Fitting a Minibinder to a DUF493 Protein

How does a small helical protein grip a surface where oily and polar groups sit side by side? This site, on a DUF493 domain-containing protein from Flavobacteriales, mixes aromatic and aliphatic side chains with charges and exposed backbone. Covering the first kind releases water, while burying the rest without partners costs energy.

The target: MQQNTKDETFYNRFHQQLLESNKWPCVYVFKFIIPSSDSNKGILLDLFENDKVEINVRASSNGKYTSISIVGKFESPEIIVHKHKQASKIPNIIQL

The starting binder, 79 residues long: GEEEEELSDAEIKLIQFLSKVFMRARVMGAKPEYHAIDLIELDPNSPEFEKLVKILASVEGASESTMRILLKRLLKIIQ

Predicted complex (target, then binder):
């Protein structure tokens, strides 16, 4: 309950900063690092299945982590915030 | 995983903390070179690492020394 309110405050500020600092539509780069998992990679990539994006995937040298870069032109800051919120459900994800 | 090591509580907290710092840095107008950095291959002795330390420290209002330690720990986890 308190956690959700704090998260919503963060995402509302994030949304406003995106709106103020960019003209829309704009190119946005998502960068994610996840523990290597075909399941979590699939969940992450599915978030963008209907978006026109370029995807780059690299494993860490020890293979335990996967870096995923997703680049696209997005219509609004709401889309960006939604993607980040959904990605945050993946355990131990790092969002840059 | 059966062979995979589980992250400690401290490691999970570090990941969660730095993930929020990274997102704040992006919102506060981090430079394009920040977006080009790939953490899984970032050399802690590189100029790119030091630039990232400065950006994150500024965003958090933390010392560069503290942020350098935290970022080095993250790299040891993910690389």
């Amino acid at each position: 309950m308190q956690q959700n309110t704090k998260d919503e405050t963060f995402y509302n500020r994030f949304h406003q900063q995106l709106l103020e600092s960019n003209k829309w539509p704009c190119v946005y780069v998502f960068k994610f690092i996840i523990p290597s998992s075909d399941s979590n990679k699939g969940i992450l990539l599915d978030l963008f299945e209907n978006d026109k994006v370029e995807i780059n995937v690299r494993a860490s040298s020890n293979g335990k982590y996967t870096s995923i870069s997703i680049v696209g032109k997005f219509e609004s800051p709401e889309i960006i915030v939604h993607k980040h919120k959904q990605a945050s459900k993946i355990p131990n994800i790092i969002q840059l | 995983g059966e062979e995979e090591e589980e992250l400690s509580d401290a490691e999970i907290k570090l990941i969660q903390f730095l993930s929020k710092v990274f997102m704040r840095a992006r919102v506060m107008g981090a430079k394009p070179e920040y977006h080009a950095i790939d953490l899984i291959e970032l050399d802690p002795n590189s100029p790119e690492f030091e630039k990232l330390v400065k950006i994150l420290a500024s965003v958090e209002g933390a010392s560069e020394s503290t942020m350098r330690i935290l970022l080095k720990r993250l790299l040891k986890i993910i690389q």

Every structure and outcome here is computed, and none is measured. Each round makes substitutions in the incumbent, the best binder so far.

We begin in helix 1 with Phe22Val and Val27Leu. Phe22 lies against the target's Ile94 and Leu96, and Val27 against its Phe14 and Gln17. Is the variant predicted to bind more tightly? No, less tightly, so the starting design stays. Leu27 additionally reaches target Phe10 and Arg13, but Val22 loses Ile94. Shrinking the aromatic ring may cost more than leucine adds, though we cannot separate the two.

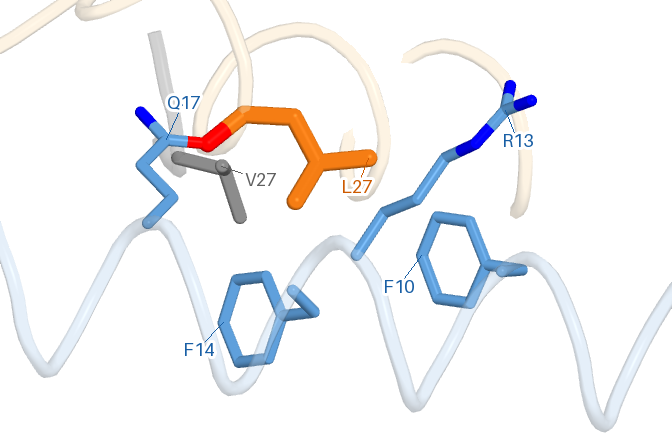
Val27Leu beside target Phe10, Arg13, Phe14 and Gln17, with the old side chain gray, the new one orange and target residues blue. Dashes in these pictures mark polar contacts in a single prediction; the discussion ignores those that don't recur across predictions.

Met28, in the same helix, has no lasting contact with the target. Is binding preserved with Met28Gln? Yes, essentially, in the prediction, and the incumbent stands. Glutamine finds no steady partner either, which probably explains the indifference.

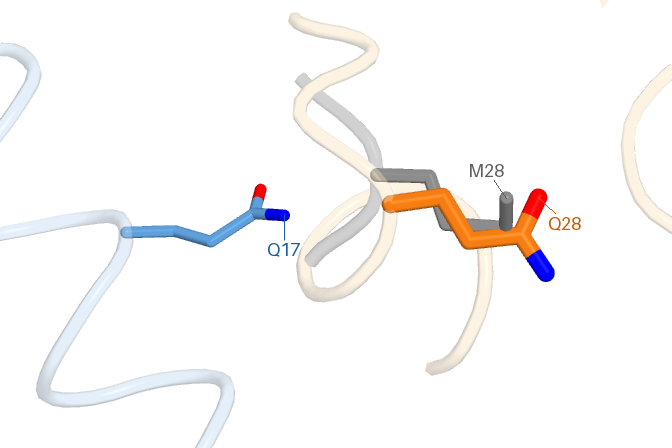
Met28Gln near target Gln17, with the old binder overlaid on the new pose.

Arg24, also in helix 1, only grazes the target's Phe10. Is Arg24Met likely to hurt? No, it is predicted to help, and it enters the incumbent. Methionine settles against target Phe10, Arg13 and Phe14, while the binder's Arg26 lets go of target Tyr28. A flexible, uncharged chain plausibly suits those rings better and avoids placing a positive charge beside Arg13.

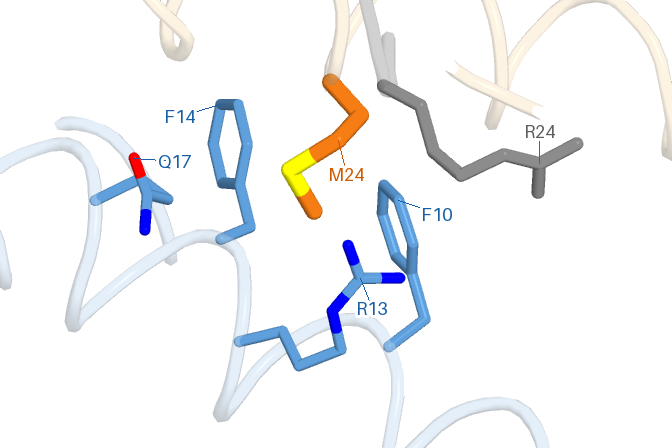
Arg24Met with target Phe10, Arg13, Phe14 and Gln17.

Now take Phe22Ser with Met23Asn. Phe22 covers target Ile94 and Leu96, while Met23 nestles among target Phe10, Phe14, His84 and Gln95. Is this variant worse at binding? Yes, far worse by prediction, and it is dropped. No reliable bound arrangement emerges. Small polar groups presumably cannot replace this hydrophobic center, although neither substitution can be blamed alone.

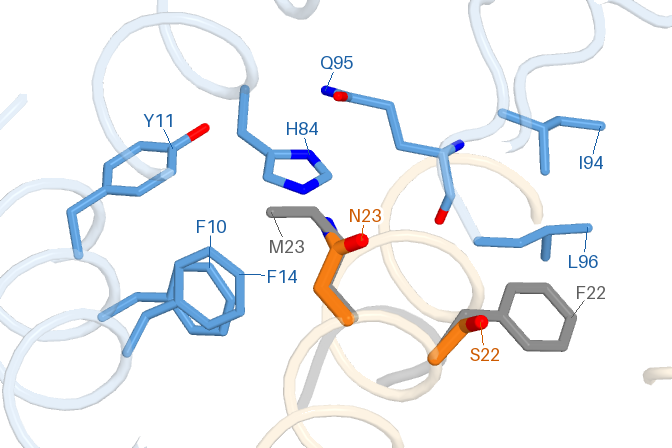
Met23Asn and Phe22Ser with target Phe10, Tyr11, Phe14, His84, Ile94, Gln95 and Leu96.

Met28Gln returns, now that Met28 rests against the target's Gln17. Would the variant outcompete the incumbent? Plausibly not; the models look evenly matched, and methionine stays. Glutamine keeps the same contact, suggesting that either chain can serve at this edge.

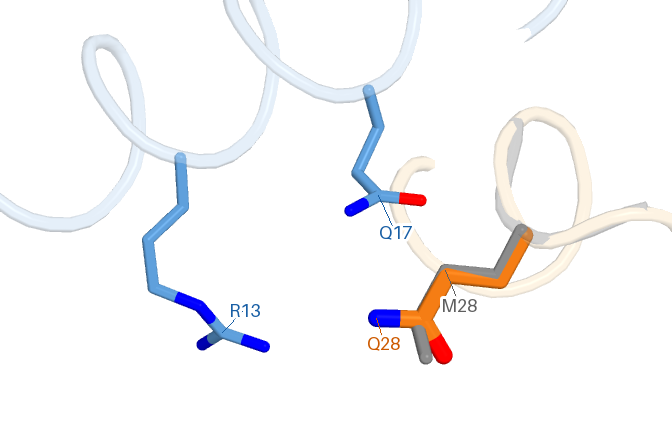
Met28Gln beside target Arg13 and Gln17.

In helix 3, Ile78 leans on the target's Ile33 and Tyr65. Does Ile78Asn bind more tightly? No, less tightly, according to the model, so isoleucine remains. Asparagine keeps Tyr65 but loses Ile33. An amide is probably a poor partner for that hydrocarbon side chain.

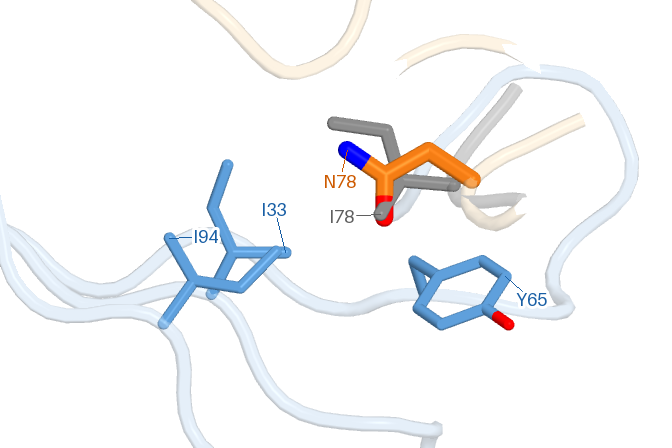
Ile78Asn with target Ile33, Tyr65 and Ile94.

Consider Asp38Thr together with Leu74Lys. Asp38, in a loop, forms a salt bridge with target Arg58, and Leu74, in helix 3, meets target Ile94. Is binding preserved? No, predicted binding falls sharply, and we discard the pair. The model cannot place this binder with confidence. Removing an ion pair could be responsible, as could putting a charge into a hydrophobic contact, or both.

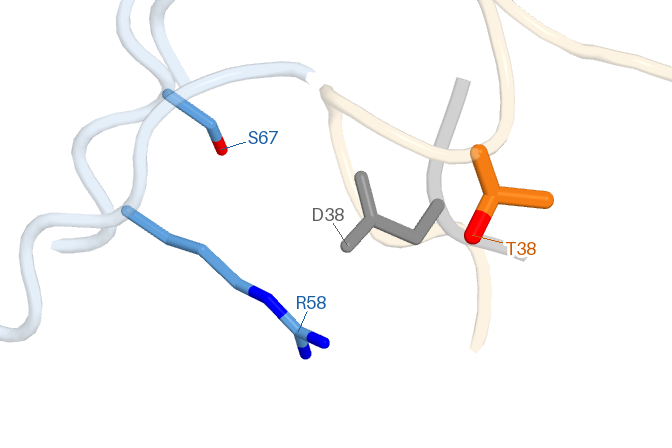
Asp38Thr with target Arg58 and Ser67.

Next come Ile12Lys and Gln16Lys in helix 1. Ile12 just brushes the target's Asn92, and Gln16 has no regular target partner. Are they likely to hurt? No, together they are predicted to help, and both are carried forward. Lys12 still only brushes Asn92 and Lys16 stays free, so contacts do not explain the gain. Overall charge or a more water-friendly surface might contribute.

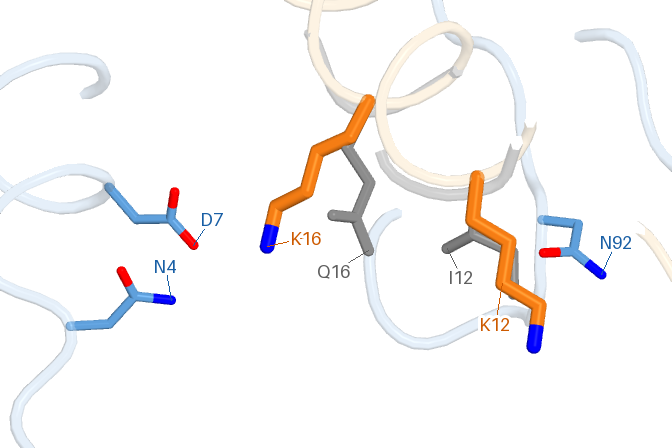
Ile12Lys and Gln16Lys near target Asn4, Asp7 and Asn92.

Further along, Lys20 pairs with the target's Asp7 and lies against its Phe10. Is Lys20Arg worse at binding? No, the predictions are comparable, and lysine stays. Arginine retains both interactions, so either long, positive side chain seems adequate.

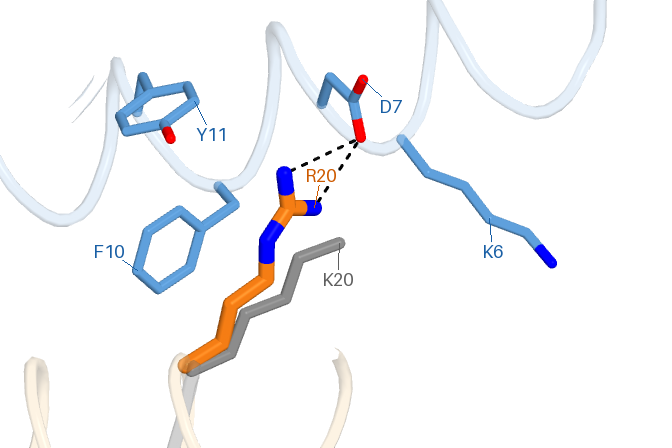
Lys20Arg with target Lys6, Asp7, Phe10 and Tyr11.

Back in the loop, Ile37 hardly reaches the target's Lys31. Would Ile37Phe outcompete the incumbent? Probably not; they are modelled as equals, and nothing changes. The ring makes equally little contact, so its extra bulk apparently goes unused.

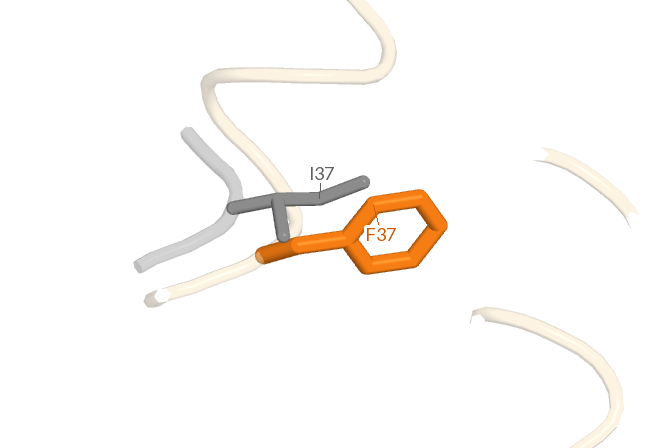
Ile37Phe, with no target residue near enough to be drawn.

What about His35Ser with Ile78Val? His35, in the loop, makes a backbone hydrogen bond to target Lys31, and Ile78 touches target Ile33 and Tyr65. Does the variant bind more tightly? No, just as tightly in the prediction, and the incumbent holds. Serine keeps the hydrogen bond and valine keeps both partners. Unlike asparagine, valine preserves the hydrophobic character that position 78 seems to need.

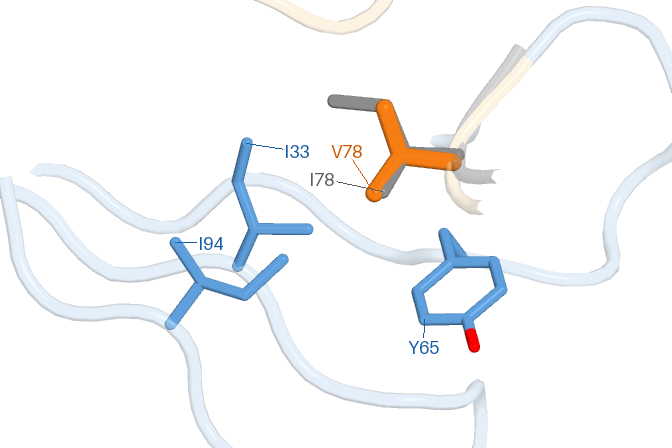
Ile78Val with target Ile33, Tyr65 and Ile94.

Ile37Asp puts a charge on the loop position that skims target Lys31. Is binding preserved? Yes, predicted binding is essentially unchanged, and we keep isoleucine. Aspartate makes only glancing contact with target Arg58 and Ser67. With a ring and an acid both tolerated, this side chain probably contributes little.

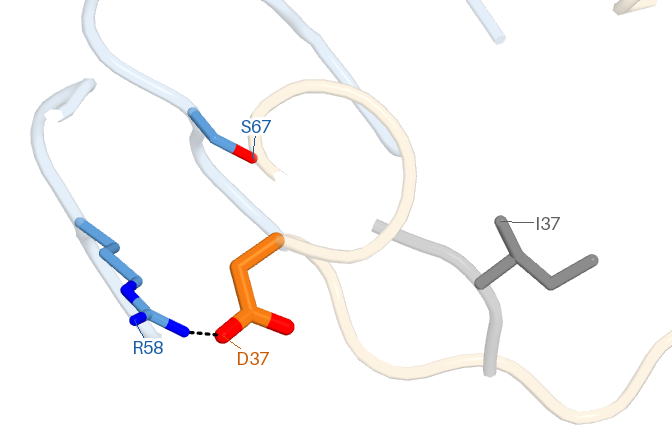
Ile37Asp near target Arg58 and Ser67, with the old binder overlaid on the new pose.

Its neighbor Ala36 also scarcely meets target Lys31. Is Ala36Pro likely to hurt? No, it is expected to help, and it joins the incumbent. Proline rests on target Leu96, although the binder's His35 loses its hydrogen bond to Lys31 and its Phe22 loses target Ile94. The ring may both supply hydrophobic contact and stiffen the loop in a useful shape.

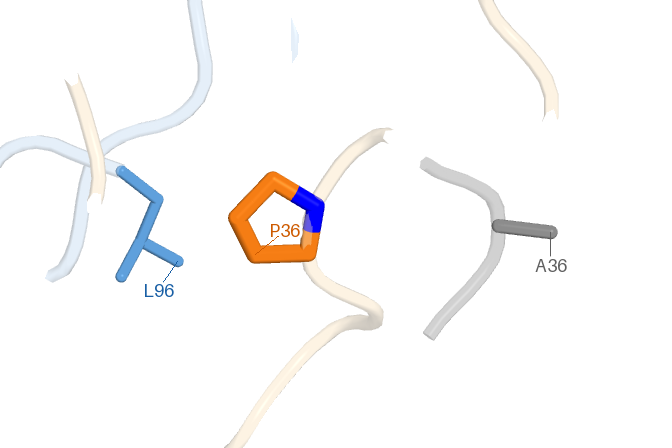
Ala36Pro beside target Leu96, with the old binder overlaid on the new pose.

His35 now has no stable target contact. Is His35Arg worse at binding? Yes, it is predicted to be worse, so histidine stays. Arginine finds no partner either, and the contacts offer no clear reason. Since serine was tolerated earlier, arginine's length or charge may be unwelcome, though that comparison predates the proline.

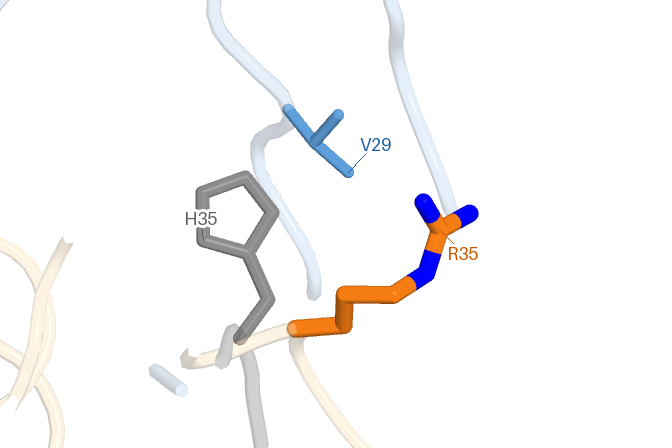
His35Arg near target Val29.

Met24 sits against the target's Phe10, Arg13 and Phe14. Would the reversal Met24Arg outcompete the incumbent? No, it is predicted to lose, and methionine remains. Arginine again only grazes Phe10. The binder's Arg26 regains target Tyr28, but that apparently cannot repay the lost coverage of the aromatic patch.

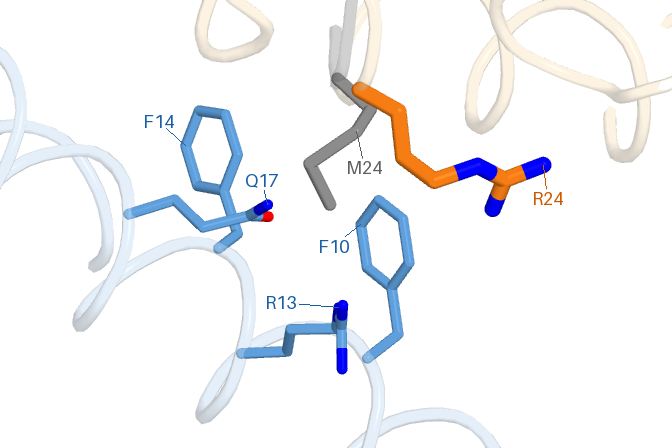
Met24Arg with target Phe10, Arg13, Phe14 and Gln17.

Lys12 makes only faint contact with the target's Asn92. Does Lys12Ile, which leaves Lys16 in place, bind more tightly? No, less tightly in the model, so lysine is retained. Isoleucine's contact is just as faint, leaving the cause unclear. This does isolate a predicted benefit from Lys12, while Lys16 remains untested alone.

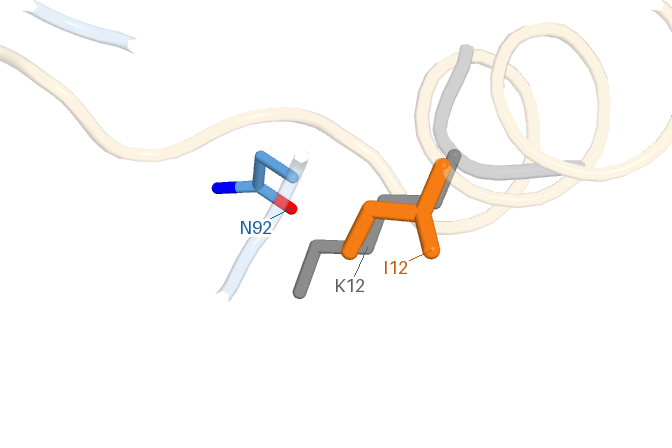
Lys12Ile near target Asn92.

In the loop, Ile40 fits against target Ile33, Arg58, Ser60 and Ser67. Is binding preserved with Ile40His? No, predicted binding is reduced, and isoleucine stays. Histidine gains target Tyr65 but gives up Arg58. A flat, polar ring probably fits this spot less well than a branched hydrocarbon.

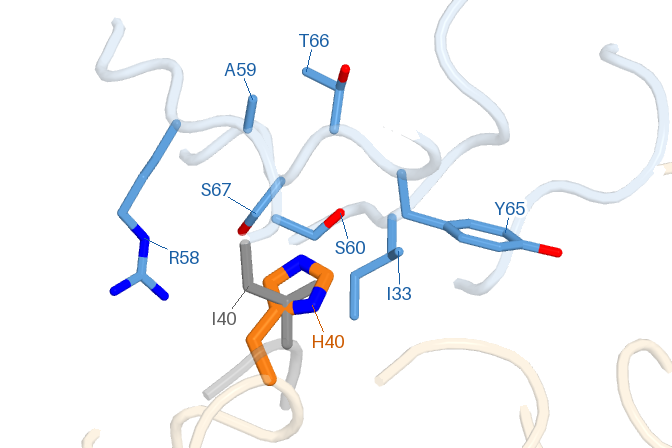
Ile40His with target Ile33, Arg58, Ala59, Ser60, Tyr65, Thr66 and Ser67.

The best design carries Ile12Lys, Gln16Lys, Arg24Met and Ala36Pro, and is predicted to bind far better than the start.

Its sequence: GEEEEELSDAEKKLIKFLSKVFMMARVMGAKPEYHPIDLIELDPNSPEFEKLVKILASVEGASESTMRILLKRLLKIIQ

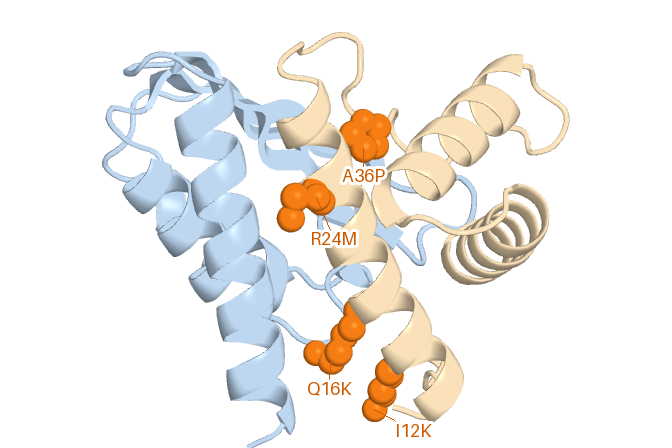
The whole final complex, with the target pale blue, the binder pale orange and side chains that differ from the start as orange spheres.

What, then, does this target want? The predictions favor hydrophobic coverage of its Phe10 and Phe14, supplied by the binder's Met23, Met24 and Val27. They favor Phe22 and Pro36 against target Leu96, Leu74 against target Ile94, and branched hydrocarbons at binder positions 40 and 78 against target Ile33. Around these, the models pair lysine or arginine at binder position 20 with target Asp7, and binder Asp38 with target Arg58, while binder Arg26 hydrogen-bonds to the target backbone. Lysine at binder position 12 is preferred for reasons the contacts leave open, and positions 28 and 37 accept the alternatives tried.

The predictions argue against arginine at binder positions 24 and 35, histidine at 40 and asparagine at 78. Most strongly, they disfavor making 22 and 23 polar together, or removing the acid at 38 while putting a charge at 74.